The surface we are looking at belongs to a TetR family transcriptional regulator from Nocardia. It is formed by several helices and a neighboring loop, with a patch of aliphatic and aromatic side chains bordered by charged ones. Across it lies an 80-residue, three-helix minibinder.

The target sequence: MSGWLADGRAELASERILDAVRALFIEKGVSGIGMAEVAEAAGCSRATLYRYFENRQALYVAFAGREARQVVERVWRDPARPAATDPADRLLDGLTALLAEVRKTPHLAVWFAADNAGIVAQLSNSSAVLDALAADFVSGFRPGLPTTAAQRVGQWVIRAMVSLLTLPGNGEDEERTMLRTFVLPFLLDERTVVE

The starting binder: SSTAEELARILRKIKREAMARLKELLREVEESGLPEAPQFAKAVRVLMKRIRQAKTREEADRVVFSLNLAEGEVERLLAA

Here is the predicted structure of the unmutated complex.
């Protein structure tokens, strides 16, 4: 069978579903869509949609995980982004660029509008997918960190980033100072993991 | 072939390609002269172990995510 049920095509179908979700978020906001609308926008049956995503929350978790991975990859692989020689400055520049990239990307920025703060907080607090992604991000800077410790640091990084996206600082300088002061030590300073 | 067999074939392809990229990255790091080379090499070797042990598409995709980040960082440092 062509289309939806071939091996690689099954995964391509899930990608098409998430692409439809992205368009709907821009059009209707994050709280205003249902599974029937998603199936219609993706061009698949509800039965097919439920085969990939059990419910709306599972869909949102999968979407958030994919989009978070893609935006971090886009920022970290951007050849135009200048390199600082100092590791701390490189990391700070990357986190700052990540905030900027989220803010300028419509289907990501919509999540951080004031009306959606509760949804973002709930999703960020309860997503195993986002926790795993953040732990993988942390492990790139601290490869010797045990998995549990990387998860804890990653959860903190997610909360700090979500907070700044929801409640922006007074300009880039203030946000960089907050990241340097309260985030960077946990990504670079091994003392914070011992306890 | 079956769906499970085809998914296994896709996973093997991803793992093979990721391992090739990891080996090249390790070589670049070790030849680089960068002060950060020991830490990058350690991180890359962890990813090589993880990709060999990956049994699901999601596990492999997580390694590829970390690999993409490491490649970007090293590439930027070498261009500086």
């Amino acid at each position: 069978m062509s289309g939806w049920l071939a091996d690689g095509r099954a995964e391509l179908a899930s990608e098409r579903i998430l692409d439809a979700v992205r368009a709907l978020f821009i059009e209707k906001g994050v709280s205003g869509i249902g599974m029937a609308e998603v199936a219609e926008a993706a061009g698949c049956s509800r039965a097919t949609l439920y085969r990939y995503f059990e419910n709306r929350q599972a869909l949102y978790v999968a979407f958030a995980g994919r989009e978070a991975r893609q935006v971090v990859e886009r920022v970290w692989r951007d050849p135009a982004r200048p390199a600082a020689t100092d590791p701390a400055d490189r990391l700070l520049d990357g986190l700052t660029a990540l905030l900027a990239e989220v803010r300028k990307t419509p289907h990501l920025a919509v999540w951080f509008a004031a009306d959606n703060a509760g949804i973002v907080a709930q999703l960020s607090n309860s997503s195993a997918v986002l926790d795993a992604l953040a732990a993988d991000f942390v492990s790139g800077f601290r490869p010797g960190l045990p998995t549990t410790a990387a998860q804890r640091v990653g959860q903190w990084v997610i909360r700090a980033m979500v907070s700044l996206l929801t409640l922006p600082g007074n300009g880039e300088d203030e946000e960089r100072t907050m990241l340097r002061t309260f985030v960077l030590p946990f990504l670079l300073d091994e003392r914070t993991v011992v306890e | 072939s079956s769906t499970a067999e085809e998914l296994a074939r896709i996973l093997r392809k991803i793992k093979r390609e990721a391992m090739a990229r990891l080996k090249e990255l390790l070589r670049e790091v070790e030849e680089s002269g960068l002060p950060e080379a020991p830490q990058f090499a350690k991180a890359v070797r962890v990813l090589m172990k993880r990709i060999r042990q990956a049994k699901t598409r999601e596990e492999a995709d997580r390694v590829v995510f970390s690999l993409n980040l490491a490649e970007g960082e090293v590439e930027r440092l070498l261009a500086a």

Most of the contact comes from the binder's third helix, where Phe65 and Leu69 sit against the target's Val72 and Phe137, with polar residues on either side. Each variant makes one or two swaps in the binder and is compared with the current lead, which at first is the starting design. All the structures are computed, and the effects are calculated from their interfaces, not measured.

## Position 7

We begin with leucine 7 to tyrosine, which is predicted to weaken binding sharply. The leucine, in the first helix, has no consistent contact with the target, and the tyrosine only grazes the target's Asp7. So small a change in contacts does not explain the loss. We keep the starting design.

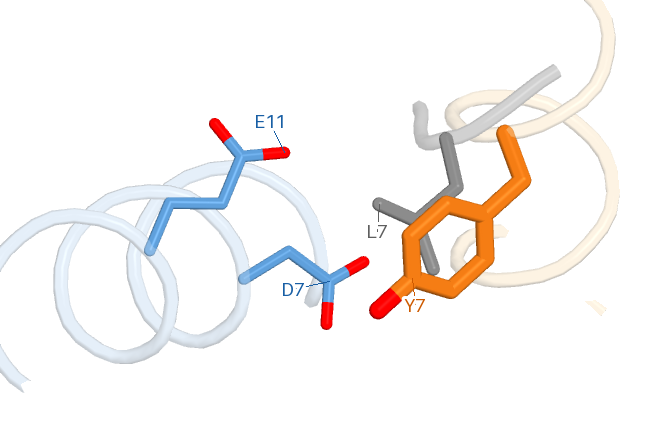
Leucine 7 to tyrosine near the target's Asp7 and Glu11, with the old side chain in gray, the new one in orange and target residues in blue. In every panel, a dashed line is a polar contact in that particular model; the discussion ignores those that don't recur across predictions.

## Positions 7 and 73

Leucine 7 to threonine, together with glutamate 73 to aspartate, leaves predicted binding about the same. Neither residue at position 7 engages the target. On the third helix, the shorter aspartate keeps the hydrogen bond to the target's Trp76 but loses the salt bridge to its Arg90, so that bridge seems dispensable here. Neither swap is carried forward.

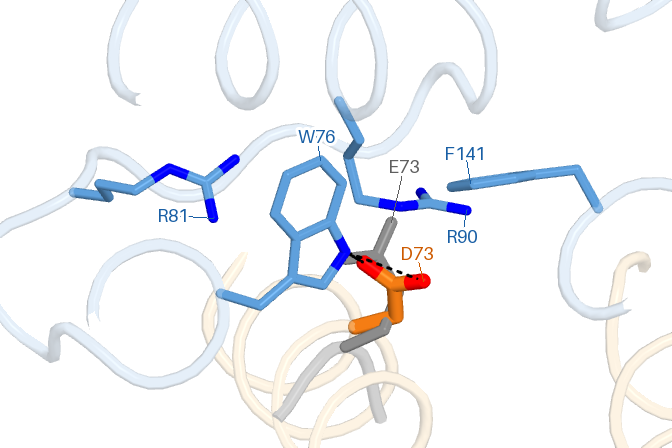
Glutamate 73 to aspartate, with the target's Trp76, Arg81, Arg90 and Phe141.

## Positions 43 and 73

With alanine 43 to aspartate and glutamate 73 to threonine, the binder is predicted to bind worse. It also sits differently. Position 43, on the second helix and previously free, now touches the target's Leu12 and hydrogen-bonds to Tyr52. The threonine bonds to that tyrosine's backbone, giving up the glutamate's partners, Trp76 and Arg90. The new contacts apparently do not make up for the old arrangement, and the current lead stands.

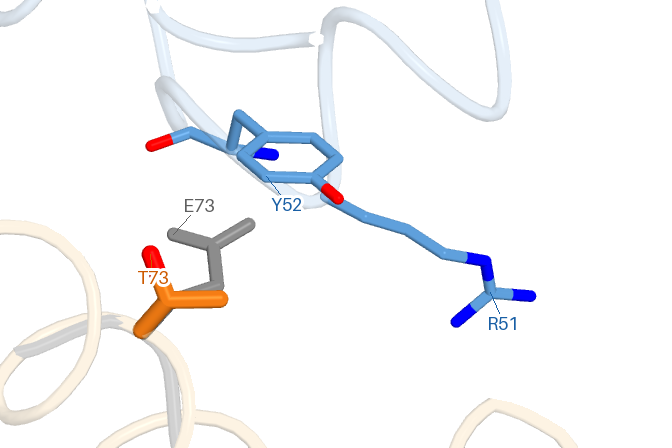
Glutamate 73 to threonine beside the target's Arg51 and Tyr52, with the old binder laid onto the new pose.

## Position 69

For leucine 69 to asparagine, the predicted effect is strongly negative. The leucine nestles among the target's Val72, Glu73, Trp76 and Phe137, whereas the variant cannot be placed on the target with confidence. Asparagine is similar in size but polar, and this largely hydrophobic site probably cannot repay the water its amide would shed. The leucine stays.

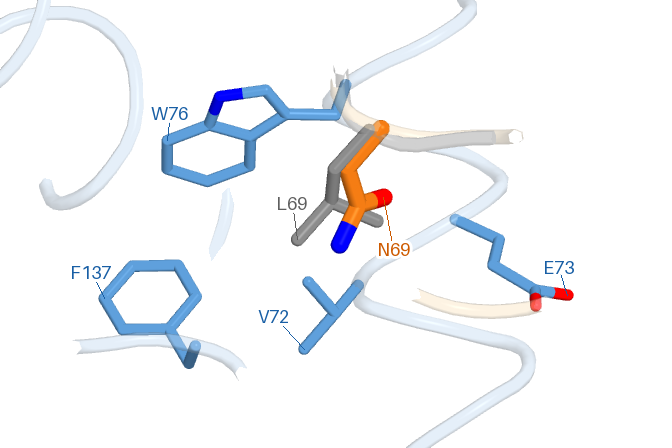
Leucine 69 to asparagine, overlaid on the earlier pose among the target's Val72, Glu73, Trp76 and Phe137.

## Positions 61 and 77

Aspartate 61 to glutamate with leucine 77 to valine is predicted to strengthen binding. Both lie on the third helix. Position 61 has no regular target partner before or after, and the valine rests against the target's Arg90 as the leucine did. The binder's Phe65 even loses touch with the target's Phe137. The contacts do not account for the gain or assign it to either swap, and both enter the current lead.

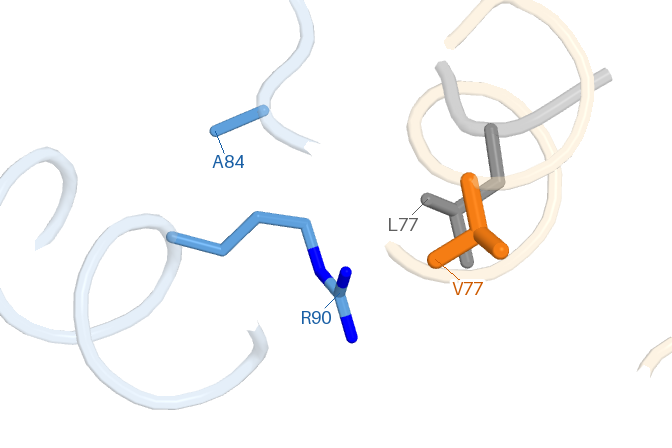
Leucine 77 to valine, with the target's Ala84 and Arg90.

## Positions 69 and 76

Next come leucine 69 to glutamine and arginine 76 to tyrosine, and this variant is predicted to bind far worse. It has no reliable placement. Glutamine puts another amide into the hydrophobic site. The binder's Arg76 hydrogen-bonds to the target's backbone at Trp76, Asp78 and Arg81, a network that tyrosine's lone hydroxyl is unlikely to reproduce. Either swap could be responsible, and we keep neither.

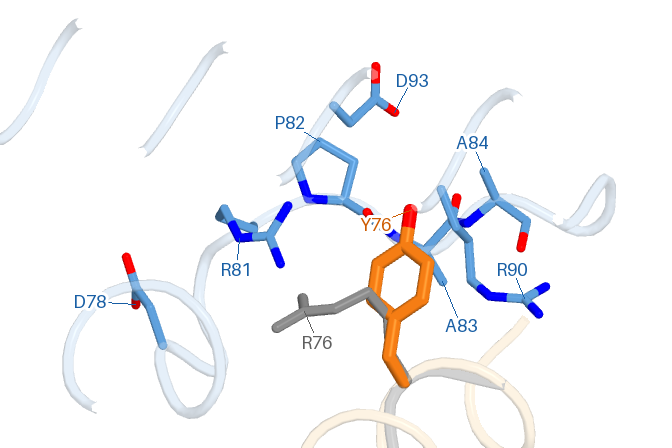
Arginine 76 to tyrosine, overlaid on the earlier pose near the target's Asp78, Arg81, Ala83 and Arg90.

## Positions 42 and 43

Lysine 42 to arginine plus alanine 43 to arginine is predicted to weaken binding greatly. In the current lead, both second-helix residues lean on the target's Pro143. With the arginines, the binder's position becomes uncertain. Their bulk and charge may be hard to accommodate beside that loop, though we cannot separate their effects. The pair is dropped.

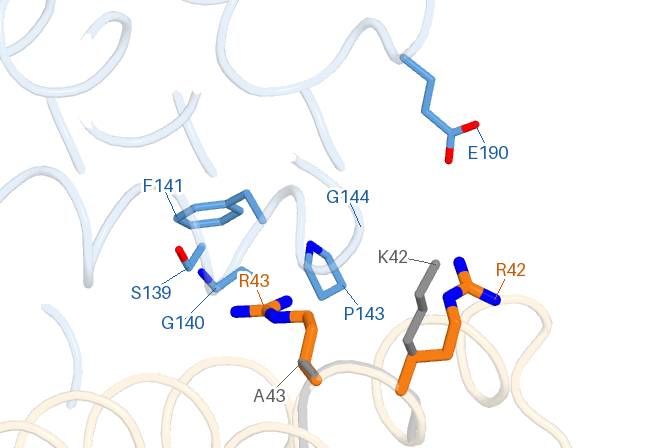
Lysine 42 to arginine and alanine 43 to arginine, overlaid on the earlier pose near the target's Gly140, Phe141 and Pro143.

## Positions 57 and 80

When we take arginine 57 to tyrosine and alanine 80 to leucine, the predicted effect is heavily negative. The arginine, early in the third helix, forms a salt bridge with the target's Glu11, and the terminal alanine touches its Thr85. No dependable complex emerges for the variant. Tyrosine cannot supply the positive charge, and leucine may crowd the target's loop, but either explanation is tentative. The current lead is unchanged.

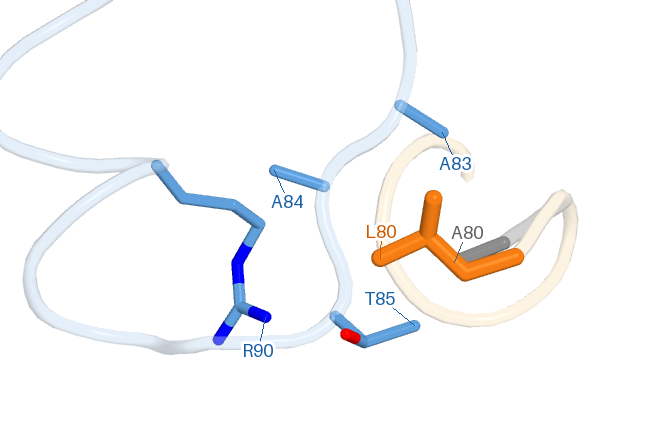
Alanine 80 to leucine, overlaid on the earlier pose by the target's Ala83, Ala84, Thr85 and Arg90.

## Positions 62 and 66

The variant with arginine 62 to lysine and serine 66 to alanine is predicted to bind much worse. Both third-helix positions face the target's Asp136, the arginine forming a salt bridge and the serine just brushing it. After the swaps, the pose is unresolved. Lysine retains the charge, so the loss may reflect arginine's reach and forked end, the missing serine hydroxyl, or both. We retain the originals.

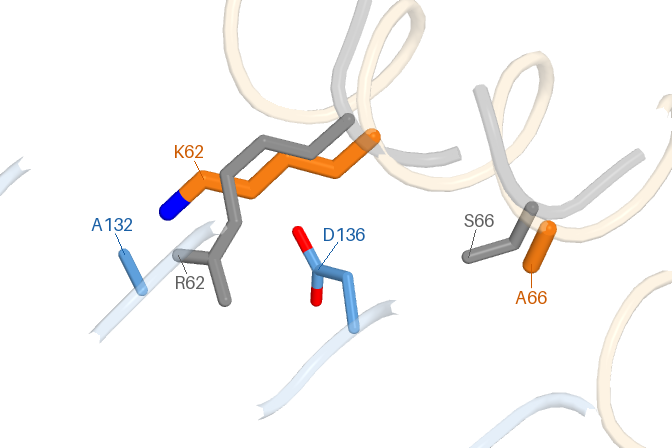
Arginine 62 to lysine and serine 66 to alanine, with the target's Ala132 and Asp136.

## Position 13

Lysine 13 to methionine is predicted to weaken binding severely. Neither side chain holds a contact with the target from this first-helix position, yet the binder shifts. The swap removes a charge and adds hydrophobic surface that finds no partner, but the contacts offer no direct explanation. The current lead keeps its lysine.

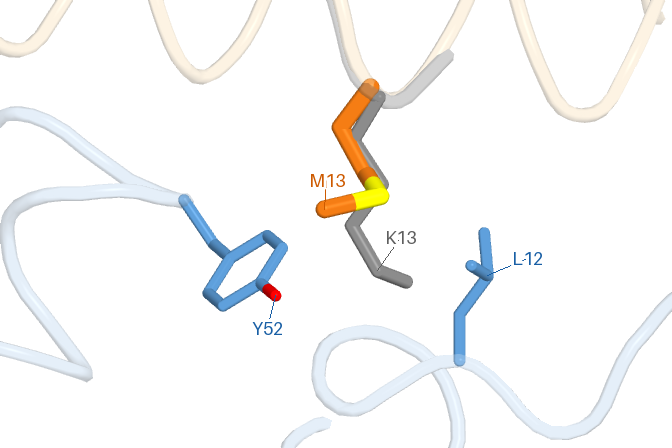
Lysine 13 to methionine near the target's Leu12 and Tyr52, with the old binder laid onto the new pose.

## Position 66

For serine 66 to glycine, the predicted effect is negative, and large. The serine has only a glancing contact with the target's Asp136, yet without it the binder has no trustworthy pose. Glycine may loosen the main contact helix. Alternatively, the hydroxyl may matter more than it appears to, since the variant with alanine here also lacks it. Serine remains.

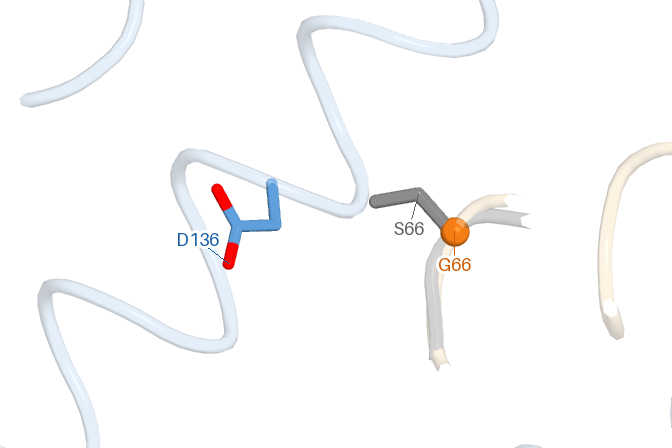
Serine 66 to glycine, overlaid on the earlier pose beside the target's Asp136.

## Positions 65 and 76

Combining phenylalanine 65 to tryptophan with arginine 76 to phenylalanine gives a variant predicted to bind far worse. The binder's Phe65 fits among the target's Arg69, Val72, Glu73, Leu133 and Asp136, where a larger ring may lack room. At position 76, a phenyl ring cannot donate hydrogen bonds to the target's backbone. The resulting placement is unreliable, with the blame unassigned, and both swaps are set aside.

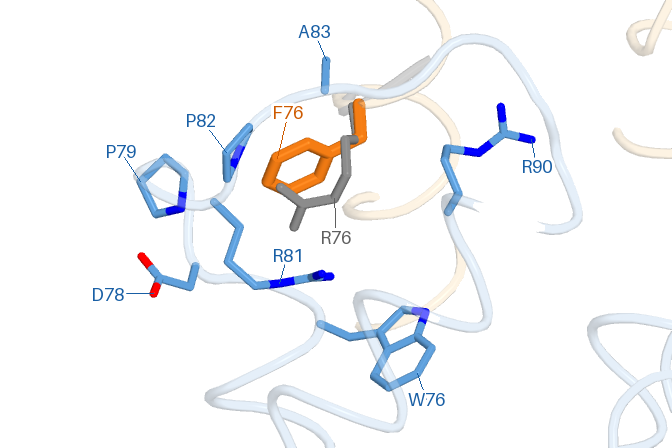
Arginine 76 to phenylalanine, overlaid on the earlier pose near the target's Trp76, Asp78, Arg81 and Ala83.

## Positions 3 and 69

Threonine 3 to histidine, paired with leucine 69 to tryptophan, is predicted to weaken binding substantially. The threonine only skims the target's Gly8, while the leucine occupies the hydrophobic patch. The variant settles into no convincing pose. Tryptophan is hydrophobic but may be too large beside the target's Trp76 and Phe137, although the histidine could also contribute. We stay with the current lead.

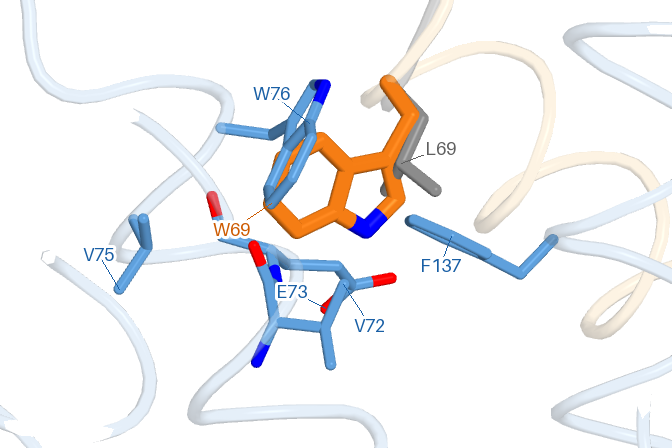
Leucine 69 to tryptophan, overlaid on the earlier pose among the target's Val72, Val75, Trp76 and Phe137.

## Position 65

With phenylalanine 65 to tyrosine alone, the binder is predicted to bind much worse. One added hydroxyl leaves the complex without a well-defined arrangement. The original ring is surrounded by target residues including Arg69, Val72 and Leu133, so the site probably has little room to spare, which would fit the tryptophan variant too. Phenylalanine is kept.

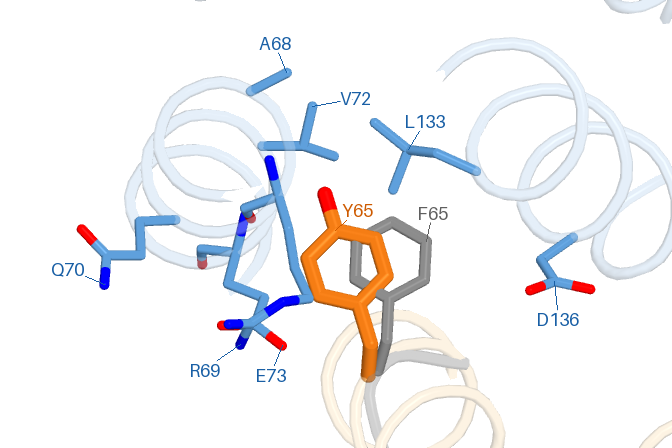
Phenylalanine 65 to tyrosine, overlaid on the earlier pose among the target's Arg69, Val72, Leu133 and Asp136.

## Positions 68 and 69

Asparagine 68 to aspartate with leucine 69 to isoleucine has a strongly negative predicted effect. The asparagine hydrogen-bonds to the target's Glu73 and Arg77. Aspartate loses the amide's donor and brings a negative charge near that glutamate, while isoleucine branches closer to the backbone and may fill leucine's site poorly. The pose is too uncertain to distinguish these possibilities, and neither swap is adopted.

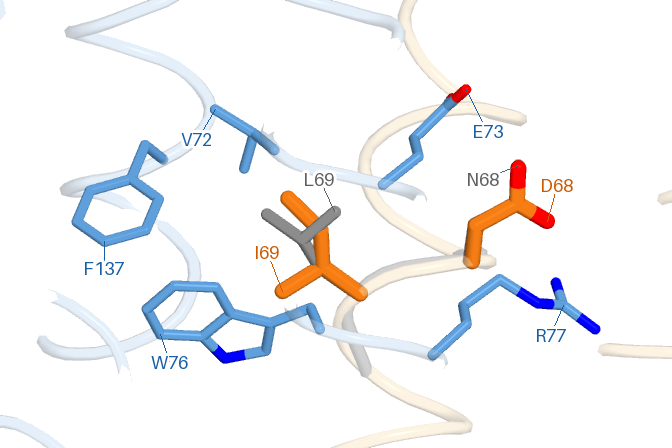
Asparagine 68 to aspartate and leucine 69 to isoleucine, overlaid on the earlier pose with the target's Val72, Glu73, Trp76, Arg77 and Phe137.

## Position 3

Threonine 3 to glutamate is predicted to strengthen binding. The faint contact with the target's Gly8 disappears, and the glutamate finds no lasting partner. Far along the chain, however, the binder's Arg76 gains a hydrogen bond between its own backbone and that of the target's Ala84. The benefit may be indirect, perhaps because a negative charge suits the start of a helix. This variant becomes the current lead.

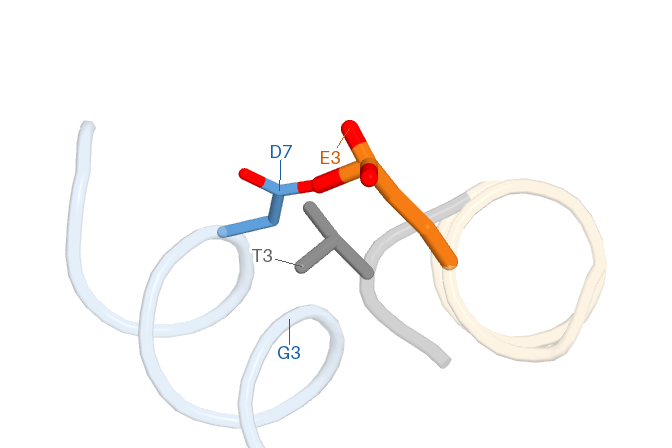
Threonine 3 to glutamate near the target's Gly3 and Asp7, with the old binder laid onto the new pose.

## Positions 36 and 76

The variant carrying glutamate 36 to arginine and arginine 76 to lysine is predicted to bind far worse. In the current lead, the second helix's Glu36 forms a salt bridge with the target's Arg90, and reversing its charge would invite repulsion. Lysine at 76 stays positive but may not match arginine's bonding to the target's loop backbone. With no credible pose, we cannot apportion the loss. Both swaps are discarded.

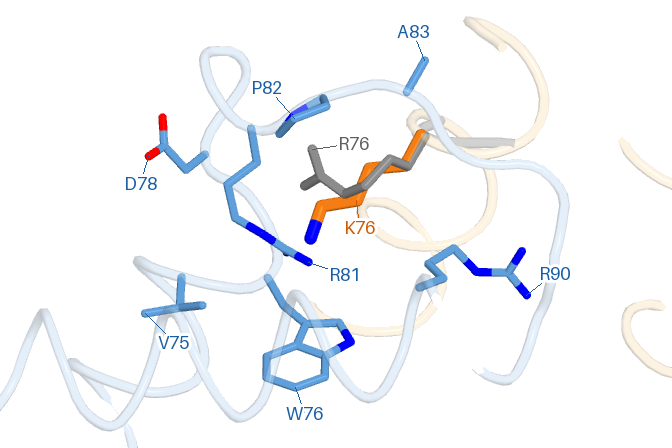
Arginine 76 to lysine, overlaid on the earlier pose near the target's Asp78, Arg81, Ala83 and Arg90.

## Positions 13 and 43

For lysine 13 to methionine together with alanine 43 to glutamine, the predicted effect is positive. The binder shifts, and position 13, previously unengaged, now lies against the target's Trp4 and Leu5. Where the alanine lightly touched the target's Gly140 and Pro143, the glutamine hydrogen-bonds to the Gly140 backbone. The binder's Glu3 bonds to the target's Tyr52, and its Leu7 meets Leu12.

There are costs. The binder's Glu6 approaches the like-charged Glu11 of the target, and the salt bridges from its Glu36, Arg50 and Arg57 to the target's Arg90, Asp136 and Glu11 are lost. Methionine alone was strongly unfavorable in an earlier lead, so its value seems to depend on context, perhaps the glutamine or Glu3. Both swaps are carried forward.

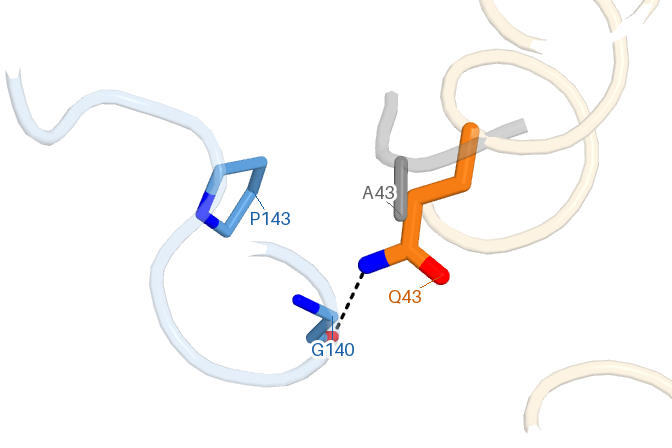
Alanine 43 to glutamine, with the target's Gly140 and Pro143.

## What this target wants

That last variant is the best overall: SSEAEELARILRMIKREAMARLKELLREVEESGLPEAPQFAKQVRVLMKRIRQAKTREEAERVVFSLNLAEGEVERVLAA

It carries Glu3, Met13, Gln43, Glu61 and Val77. Its modelled interface is confident, and it is predicted to bind far better than the starting design.

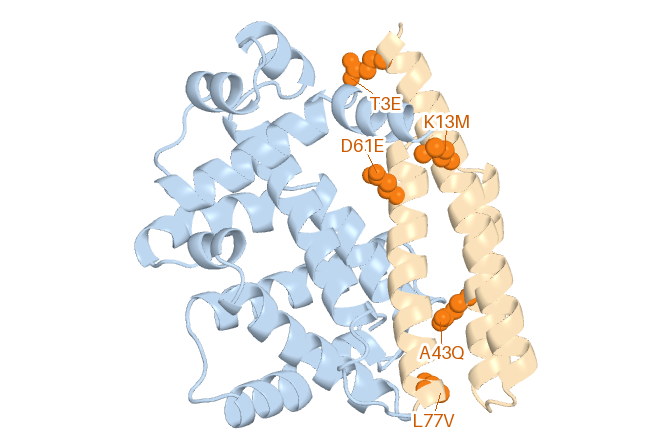
The whole final complex, with the target in pale blue, the binder in pale orange and the side chains that differ from the start as orange spheres.

The predictions favor a closely fitted hydrophobic center on the binder's third helix, with phenylalanine at 65 and leucine at 69 against the target's Val72, Trp76, Leu133 and Phe137. Around it, they favor keeping Ser66, Arg62 for the target's Asp136, Asn68 for its Glu73 and Arg77, and Arg76 for its loop backbone. The evidence for those last three comes only from paired swaps. An acidic residue at 73 preserves the hydrogen bond to the target's Trp76.

At the edges, the predictions favor glutamate at 3, Glu61 together with Val77, and Met13 together with Gln43, which reach the target's Trp4 and Leu5 and its Gly140 backbone, respectively. Some outer salt bridges can be given up along the way.

They argue against a polar side chain at 69, extra bulk at 65, glycine at 66 and tyrosine at 7. Even conservative swaps in the center call for caution, since every variant that alters the binder's Phe65, Leu69 or Arg76 is predicted to bind far worse.